# Binding an acidic, loop-rich site on a bacterial cupin

This site on a bacterial cupin domain-containing protein mixes acidic side chains and exposed backbone with scattered nonpolar patches. A binder must compensate for the water it displaces from those polar groups while fitting an irregular surface made largely of loops.

Target sequence: MASEFTDADFFEHVQRYGSKELDWEPFAAQGDLKEEYRRAHVRMVGASITGKHYEPGTVTADNFTLSVMMMPPGAVAPSHAHEVEEVFFVVKGELTAWWEDDDGRIVDTVLKEREMIYSPAGVMHGLRNHTDVEALVQVVIGVGRPQKPTYLDATLTEL

Starting minibinder: SDEEALRYLEAVAGAFEKEKGSPGQMRILRKYQRNRLKRIADDPGLSEKARSMAREILAKYID

Computed backbone of the complex, before any changes:
């Protein structure tokens, strides 16, 4: 069979965390409202929760996005849900992860490095960096062009 | 308190209006907001304004 790709095609599909800068913009409005919500993002596959159809410098995929979120000490990703599944895989540090039901009951645990949580579509979930050092979490959203999250606190959804 | 309820009701109504073209997000909003809206609608300790707003939101977006 003839080759369907070049060497350049291969390298265009490689993503290197260390060559990217932290992007503080996607959560800036939340952070302005409440400082603990301030956190940063490095996008590798697709545009993640930015609401954009295209993100320069990322790999485009049909069925998921992949990013790394940097959570400063004490940072919070407040309770939110997607229409699709989401994965949080801890790359560095430790994080408290939870699910929240529609009556406010929370089930939580601490995820250490190389531990993860899968959250089904429609389940409210969140993260807290309960430590005094930065944490890195890999985030996978189970669709190529995700809509922005639906937050339990509706004021955040309107931002 | 009544002030907290009114702030919540305004935010929830805005969220429903913003997302009404998105069936999946509407399902999530309905699921997570229904019980609190019903509690506000039936709370005799809250103002009639708050109770009426909760009923209107339920009728318009949920029921």
């Amino acid at each position: 069979m003839a080759s369907e790709f070049t060497d350049a095609d291969f390298f265009e599909h490689v993503q290197r965390y260390g060559s990217k800068e932290l992007d503080w913009e996607p959560f800036a409005a939340q952070g302005d409202l409440k400082e603990e919500y301030r956190r940063a993002h490095v996008r590798m596959v697709g545009a993640s929760i930015t609401g954009k159809h295209y993100e320069p410098g990322t790999v485009t995929a049909d069925n998921f996005t992949l990013s790394v979120m940097m959570m400063p000490p004490g940072a919070v990703a407040p309770s939110h849900a997607h229409e699709v599944e989401e994965v949080f895989f801890v790359v560095k540090g430790e994080l408290t992860a939870w699910w929240e039901d529609d009556d406010g009951r929370i089930v939580d645990t601490v995820l250490k490095e190389r531990e993860m949580i899968y959250s089904p579509a429609g389940v409210m979930h969140g993260l807290r960096n309960h430590t005094d050092v930065e944490a890195l979490v890999q985030v996978v959203i189970g669709v190529g062009r995700p809509q922005k999250p639906t937050y339990l606190d509706a004021t955040l959804t309107e931002l | 308190s009544d002030e907290e309820a009114l702030r919540y009701l305004e935010a929830v109504a805005g969220a429903f209006e913003k997302e009404k073209g998105s069936p999946g997000q509407m399902r999530i909003l309905r699921k997570y907001q229904r019980n609190r809206l019903k509690r506000i609608a039936d709370d005799p300790g809250l103002s009639e304004k708050a109770r009426s707003m909760a009923r209107e939101i339920l009728a318009k977006y949920i029921d």

All structures and outcomes here are computed predictions, with no binding measured.

The binder has 63 residues, so any higher number belongs to the target. Its first helix lies against target A154, T155, T157 and E158. Its second places I28 by target A81 and G122, Y32 by M124, and N35 and R39 by D103. Each candidate derives from the best design so far, called the parent.

## Candidate 1

With A15G+K18V+Q25V+Q33I, predicted binding is far weaker. The parent's K18, Q25 and Q33 hydrogen-bond to target backbone, which valine and isoleucine side chains cannot do, and glycine may loosen the first helix. No reliable pose emerges to confirm either explanation.

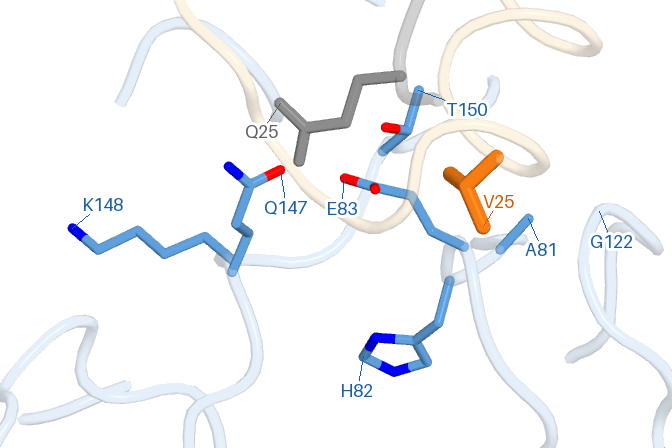
Q25V is overlaid on the parent's pose, with the old side chain gray, the new one orange, and target residues including E83, Q147 and K148 blue. Dashes in these pictures mark polar contacts in a single prediction; a bond that most other predictions lack is treated as absent in the text.

## Candidate 2

Y8F+E19K+Q33Y+I62V leaves predicted affinity essentially unchanged and is not kept. K19 gains a hydrogen bond to the target K148 backbone, while Y33 bonds to the backbone of Y151 and A154 instead of L152. Lost bonds from binder A15 and K18 may offset these gains. Positions 8 and 62 make no lasting contact.

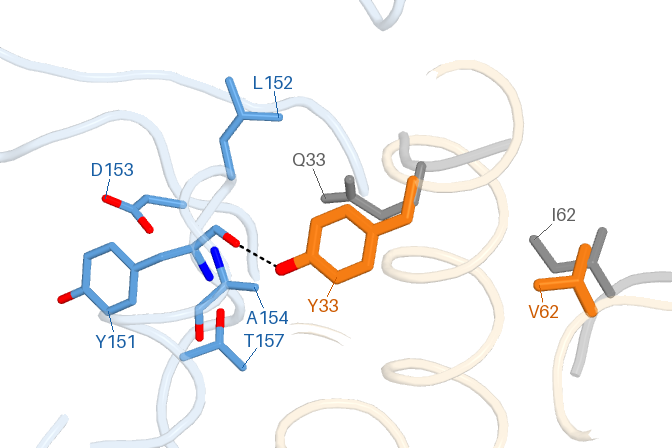
Q33Y+I62V is shown with target Y151, L152 and A154.

## Candidate 3

After K18I+L29M+R39K, the modelled interaction is about as strong as before, and the parent stays. I18 rests against target E158 without lysine's hydrogen bonds, M29 still meets T150, and position 39 loses its salt bridge to D103. New bonds from binder E19 to T150 and S22 to E83 may compensate.

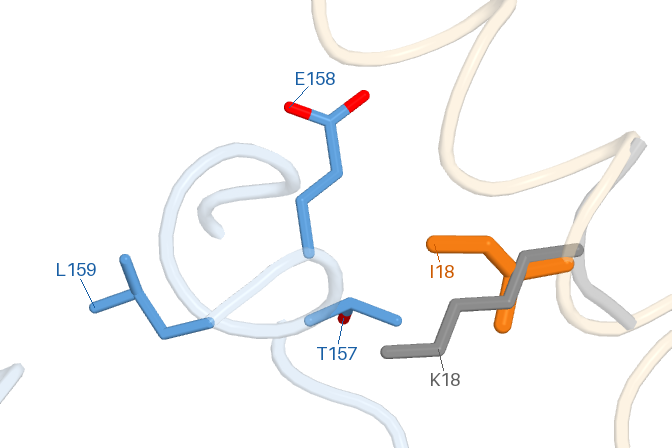
K18I appears beside target T157, E158 and L159.

## Candidate 4

K18L+E19K+I40V+D43N makes predicted affinity fall sharply, leaving the binder's placement uncertain. Leucine cannot reproduce K18's bonds to target T157 and E158, yet candidate 3 tolerates that loss and candidate 2 accommodates K19. Neither I40 nor D43 steadily touches the target, so the contacts do not explain this result.

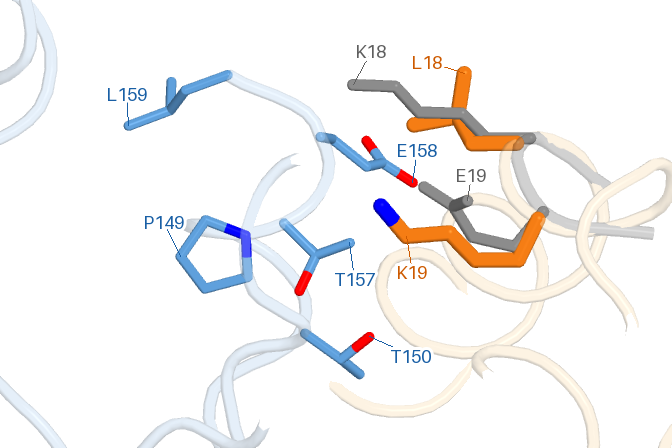
K18L+E19K is laid onto the parent's pose near target T150, T157 and E158.

## Candidate 5

With V12M+K18N+Y32H, the modelled interface deteriorates severely. The parent's Y32 bonds to the backbone of target E100 and M124 while lying against D101, D102, M124 and L152. Histidine may be too short to do the same, although without a dependable pose the other substitutions remain suspects.

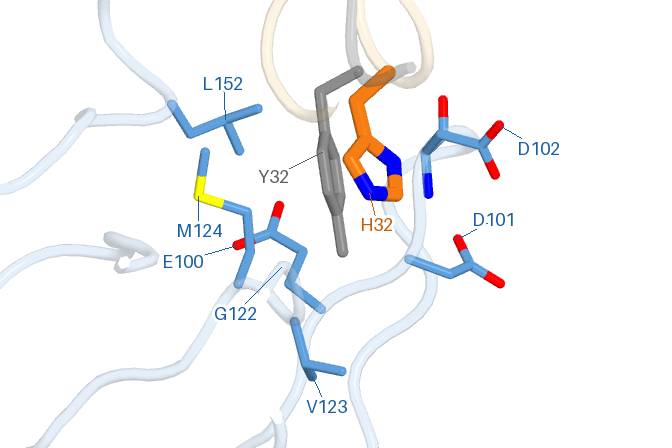
Y32H is overlaid on the parent's pose among target E100, D102 and M124.

## Candidate 6

A11V+G24A+N35R is expected to reduce affinity greatly, and no clear binding mode survives. In the parent, A11 sits against target A154 and T155, G24 grazes E83, and N35 bonds to D103. All three grow, so crowding may outweigh any attraction between arginine and the acidic loop.

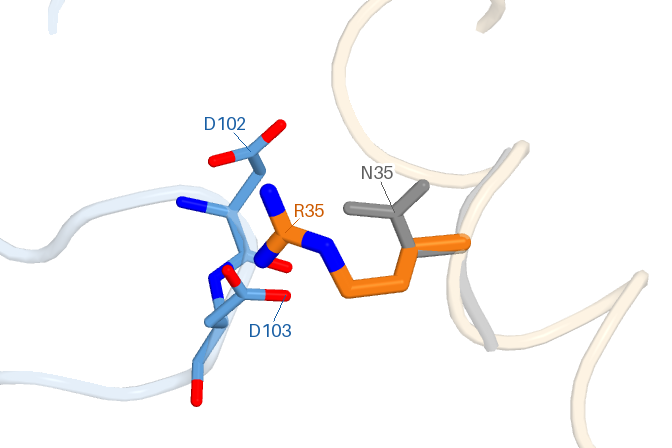
N35R is placed on the parent's pose beside target D102 and D103.

## Candidate 7

For A15E+E19T+I28Y, predicted binding is much weaker and the pose is unresolved. Tyrosine may overfill the space I28 occupies among target A81, H82, G122 and T150. E15 could also be repelled by target E158.

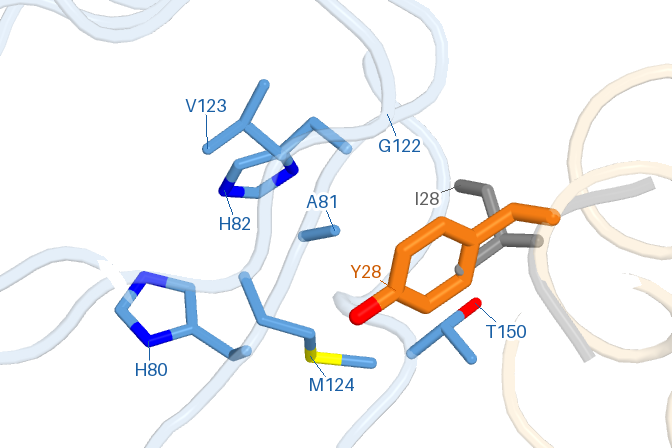
I28Y is overlaid on the parent's pose near target A81, H82, G122 and T150.

## Candidate 8

Under K18L+L29H+Q33E, the modelled interaction gets far weaker, with no trustworthy arrangement. Glutamate cannot donate a hydrogen bond as Q33 may do to the target L152 backbone, and it brings negative charge to an acidic site. Losing K18's charge and L29's nonpolar contact with T150 could compound this.

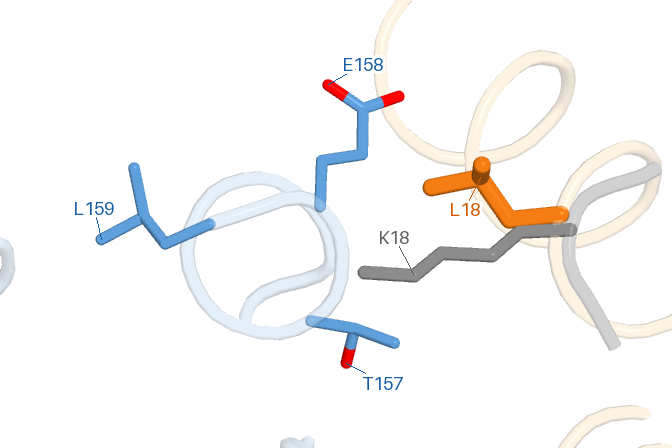
K18L is shown with target T157, E158 and L159.

## Candidate 9

With Y8W+A11G+Q33F+K38R, predicted binding is far stronger, and this becomes the parent. Where Y8 has no stable contact, W8 bonds to the target L152 backbone and lies against D153 and A154. An indole plausibly suits this stretch because it pairs a hydrogen-bond donor with a broad nonpolar face. G11 gives up alanine's packing, perhaps making room, while F33 exchanges a hydrogen bond for packing against L152. Position 38 stays unengaged.

The pose also shifts. Binder R36 gains a salt bridge to E100 and a bond to the D102 backbone, and Y32 now bonds to the G122 backbone, while A15 and K18 lose their hydrogen bonds. No single substitution can be credited.

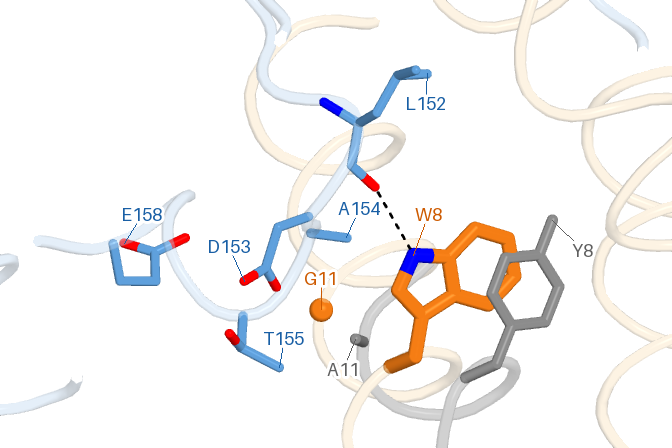
A11G+Y8W appears beside target L152, D153, A154 and T155.

## Candidate 10

A15L+K18Q+L29P causes a steep fall in predicted affinity. A15 and K18 only brush the target in the new parent, whereas L29 rests on T150. Proline probably distorts the second helix, though the complex is too uncertain to show it.

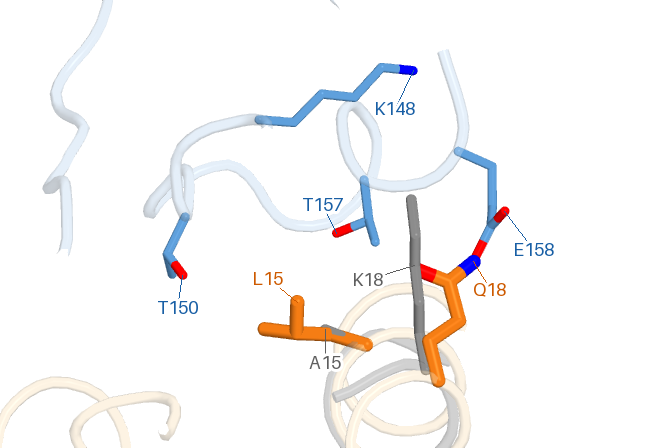
A15L+K18Q is laid onto the parent's pose near target K148, T157 and E158.

## Candidate 11

After L29N+Y32K+R36N, the modelled interface deteriorates badly and has no settled geometry. The substitutions remove the leucine against target T150, the ring against M124 and the arginine paired with E100. Lysine's charge at position 32 appears insufficient to repay these losses.

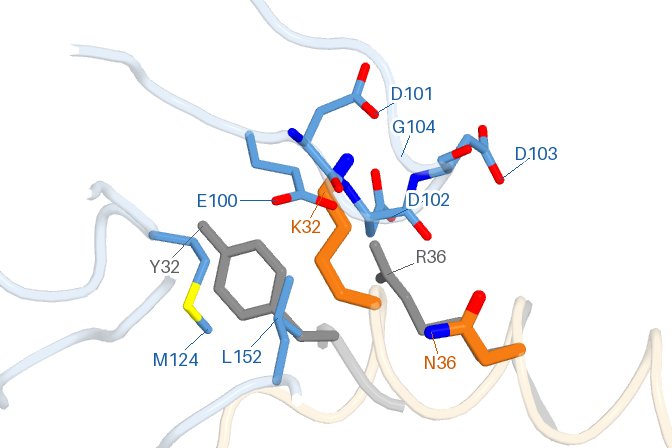
Y32K+R36N is overlaid on the parent's pose near target E100, D102 and M124.

## Candidate 12

W8Y+G11W+Y32L is expected to reduce affinity heavily. Position 8 loses the indole that bonds to target L152, and L32 has no hydroxyl for the G122 and M124 backbone. W11 may also collide with the target near A154, but no credible pose is available to check.

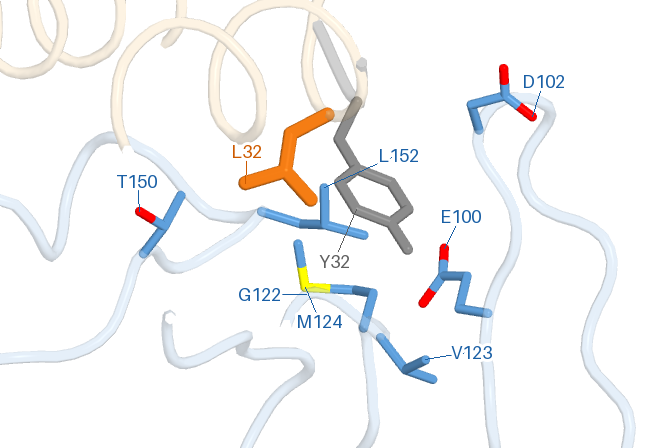
Y32L is placed on the parent's pose among target D102, G122 and M124.

## Candidate 13

With A15L+K31R+Y32R+R39V, the modelled interaction gets much weaker and the binder cannot be placed reliably. Valine cannot keep R39's salt bridge to target D103, but candidate 3 tolerates losing it. Suspicion falls more on replacing the Y32 ring against M124, or on added bulk at position 15.

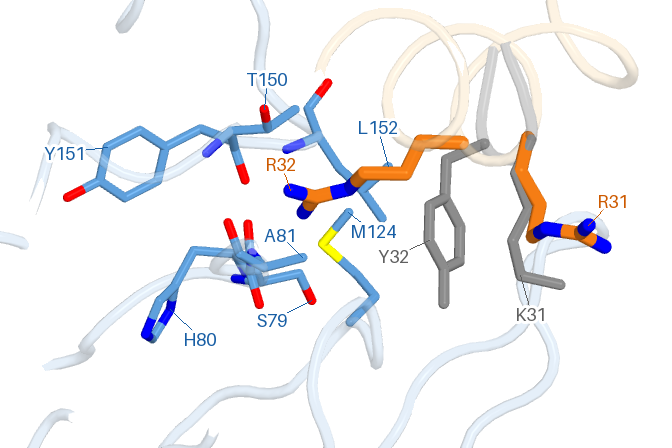
Y32R+K31R is overlaid on the parent's pose with target A81, M124 and L152.

## Candidate 14

For W8Y+L29F+R36A, predicted affinity falls a long way, without a convincing pose. Alanine cannot reach R36's target partners E100, D102 and L152. Tyrosine probably forfeits W8's contacts as well, and F29 may crowd T150.

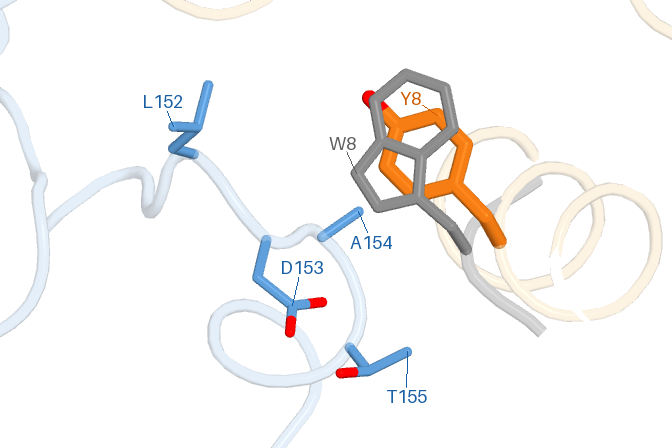
W8Y is shown with target L152, D153 and A154.

## Candidate 15

K18R+G24D+I28V+R36L makes predicted binding far weaker and the docking ambiguous. L36 cannot form a salt bridge with target E100, D24 would put a carboxylate near E83, and V28 may underfill the space by A81 and G122. Any of these could contribute.

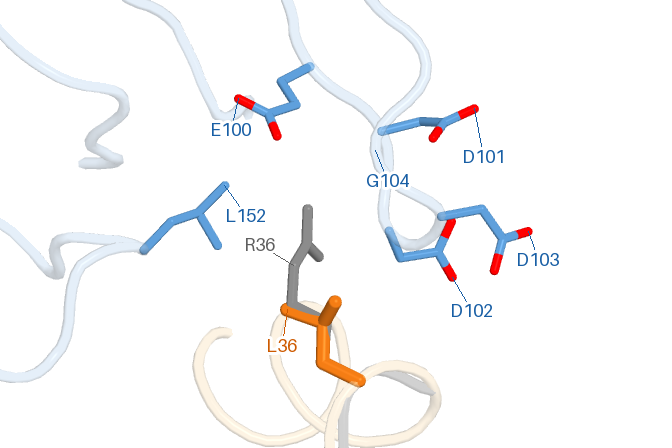
R36L is laid onto the parent's pose near target E100, D102 and L152.

## Candidate 16

Under K18I+G24Q+Q25F+Y32G, the modelled interface deteriorates drastically, yielding no well-defined complex. Glycine removes the whole ring that lies against target D101, D102 and M124, and may destabilize the helix. F25 also lacks the amide that bonds to T150.

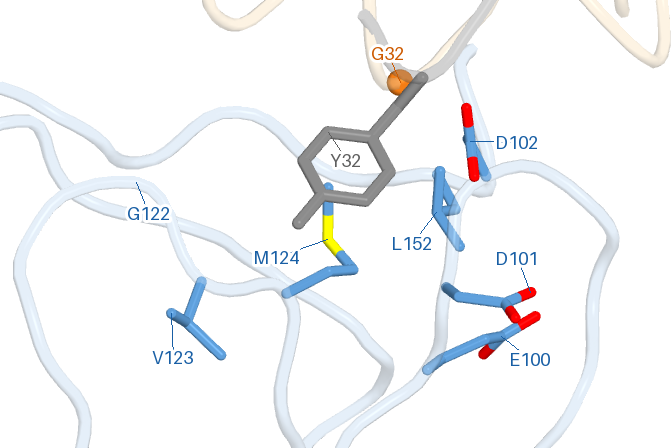
Y32G is overlaid on the parent's pose among target D101, D102, G122 and M124.

## Candidate 17

E19K+R39K+I40V is expected to enhance affinity and is carried forward. Unlike the parent's unengaged E19, K19 bonds to target T150 and the K148 backbone, and binder K18 gains a salt bridge to E158. K39 only grazes D103, giving up arginine's salt bridge, while position 40 has no steady contact.

K19, a long hydrogen-bond donor, is a plausible source of the gain. However, it brings no net benefit in candidates 2 and 4, so its value may depend on the shifted pose or the accompanying substitutions.

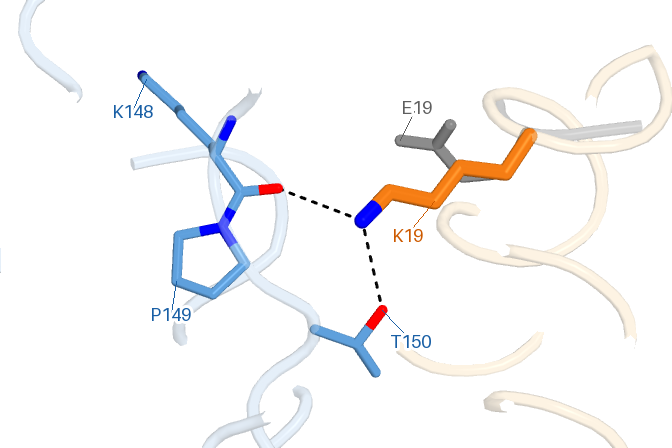
E19K appears beside target K148, P149 and T150.

## Candidate 18

With R7K+K18L+I28L+L29M, predicted binding is weaker, so the parent stands. L18 loses the salt bridge to target E158. L28 keeps isoleucine's other contacts but leaves T150, M29 only skims that residue, and K19 loses its bonds to T150 and K148. Position 7 remains marginal. Loosening around T150 and the lost charge pair probably share responsibility.

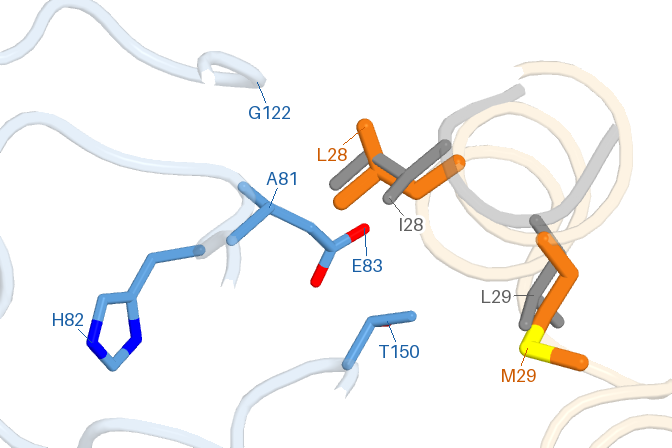
I28L+L29M is shown with target A81, E83, G122 and T150.

## What this target wants

The best design is candidate 17, which carries Y8W+A11G+E19K+Q33F+K38R+R39K+I40V. Its interface is modelled with confidence, and its predicted binding is far stronger than the starting design's.

Final sequence: SDEEALRWLEGVAGAFEKKKGSPGQMRILRKYFRNRLRKVADDPGLSEKARSMAREILAKYID

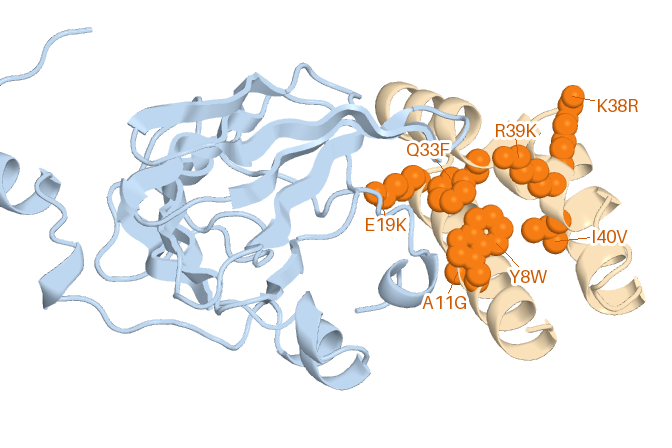
The final complex shows the target in pale blue and the binder in pale orange, with side chains that differ from the start as orange spheres.

On the binder's first helix, the predictions favor tryptophan at 8 against target L152 to A154, a very small residue at 11, and lysines at 18 and 19, the former reaching E158 and the latter K148 and T150.

On the second helix, they favor a polar amide at 25 and aliphatic I28 and L29 around target T150. Tyrosine at 32 supplies both ring packing and backbone hydrogen bonds near M124, and phenylalanine at 33 covers L152. N35 and R36 engage the acidic stretch from E100 to D103, while a salt bridge from position 39 appears dispensable.

The predictions disfavor replacing Y32 or R36, reshaping I28, adding bulk at 11, 15 or 24, and putting proline or polar residues at 29. Because every substitution comes in combination with others, these preferences remain inferences. Together they suggest that positive charge alone is insufficient, and that this site favors well-placed hydrogen-bond donors supported by close nonpolar packing.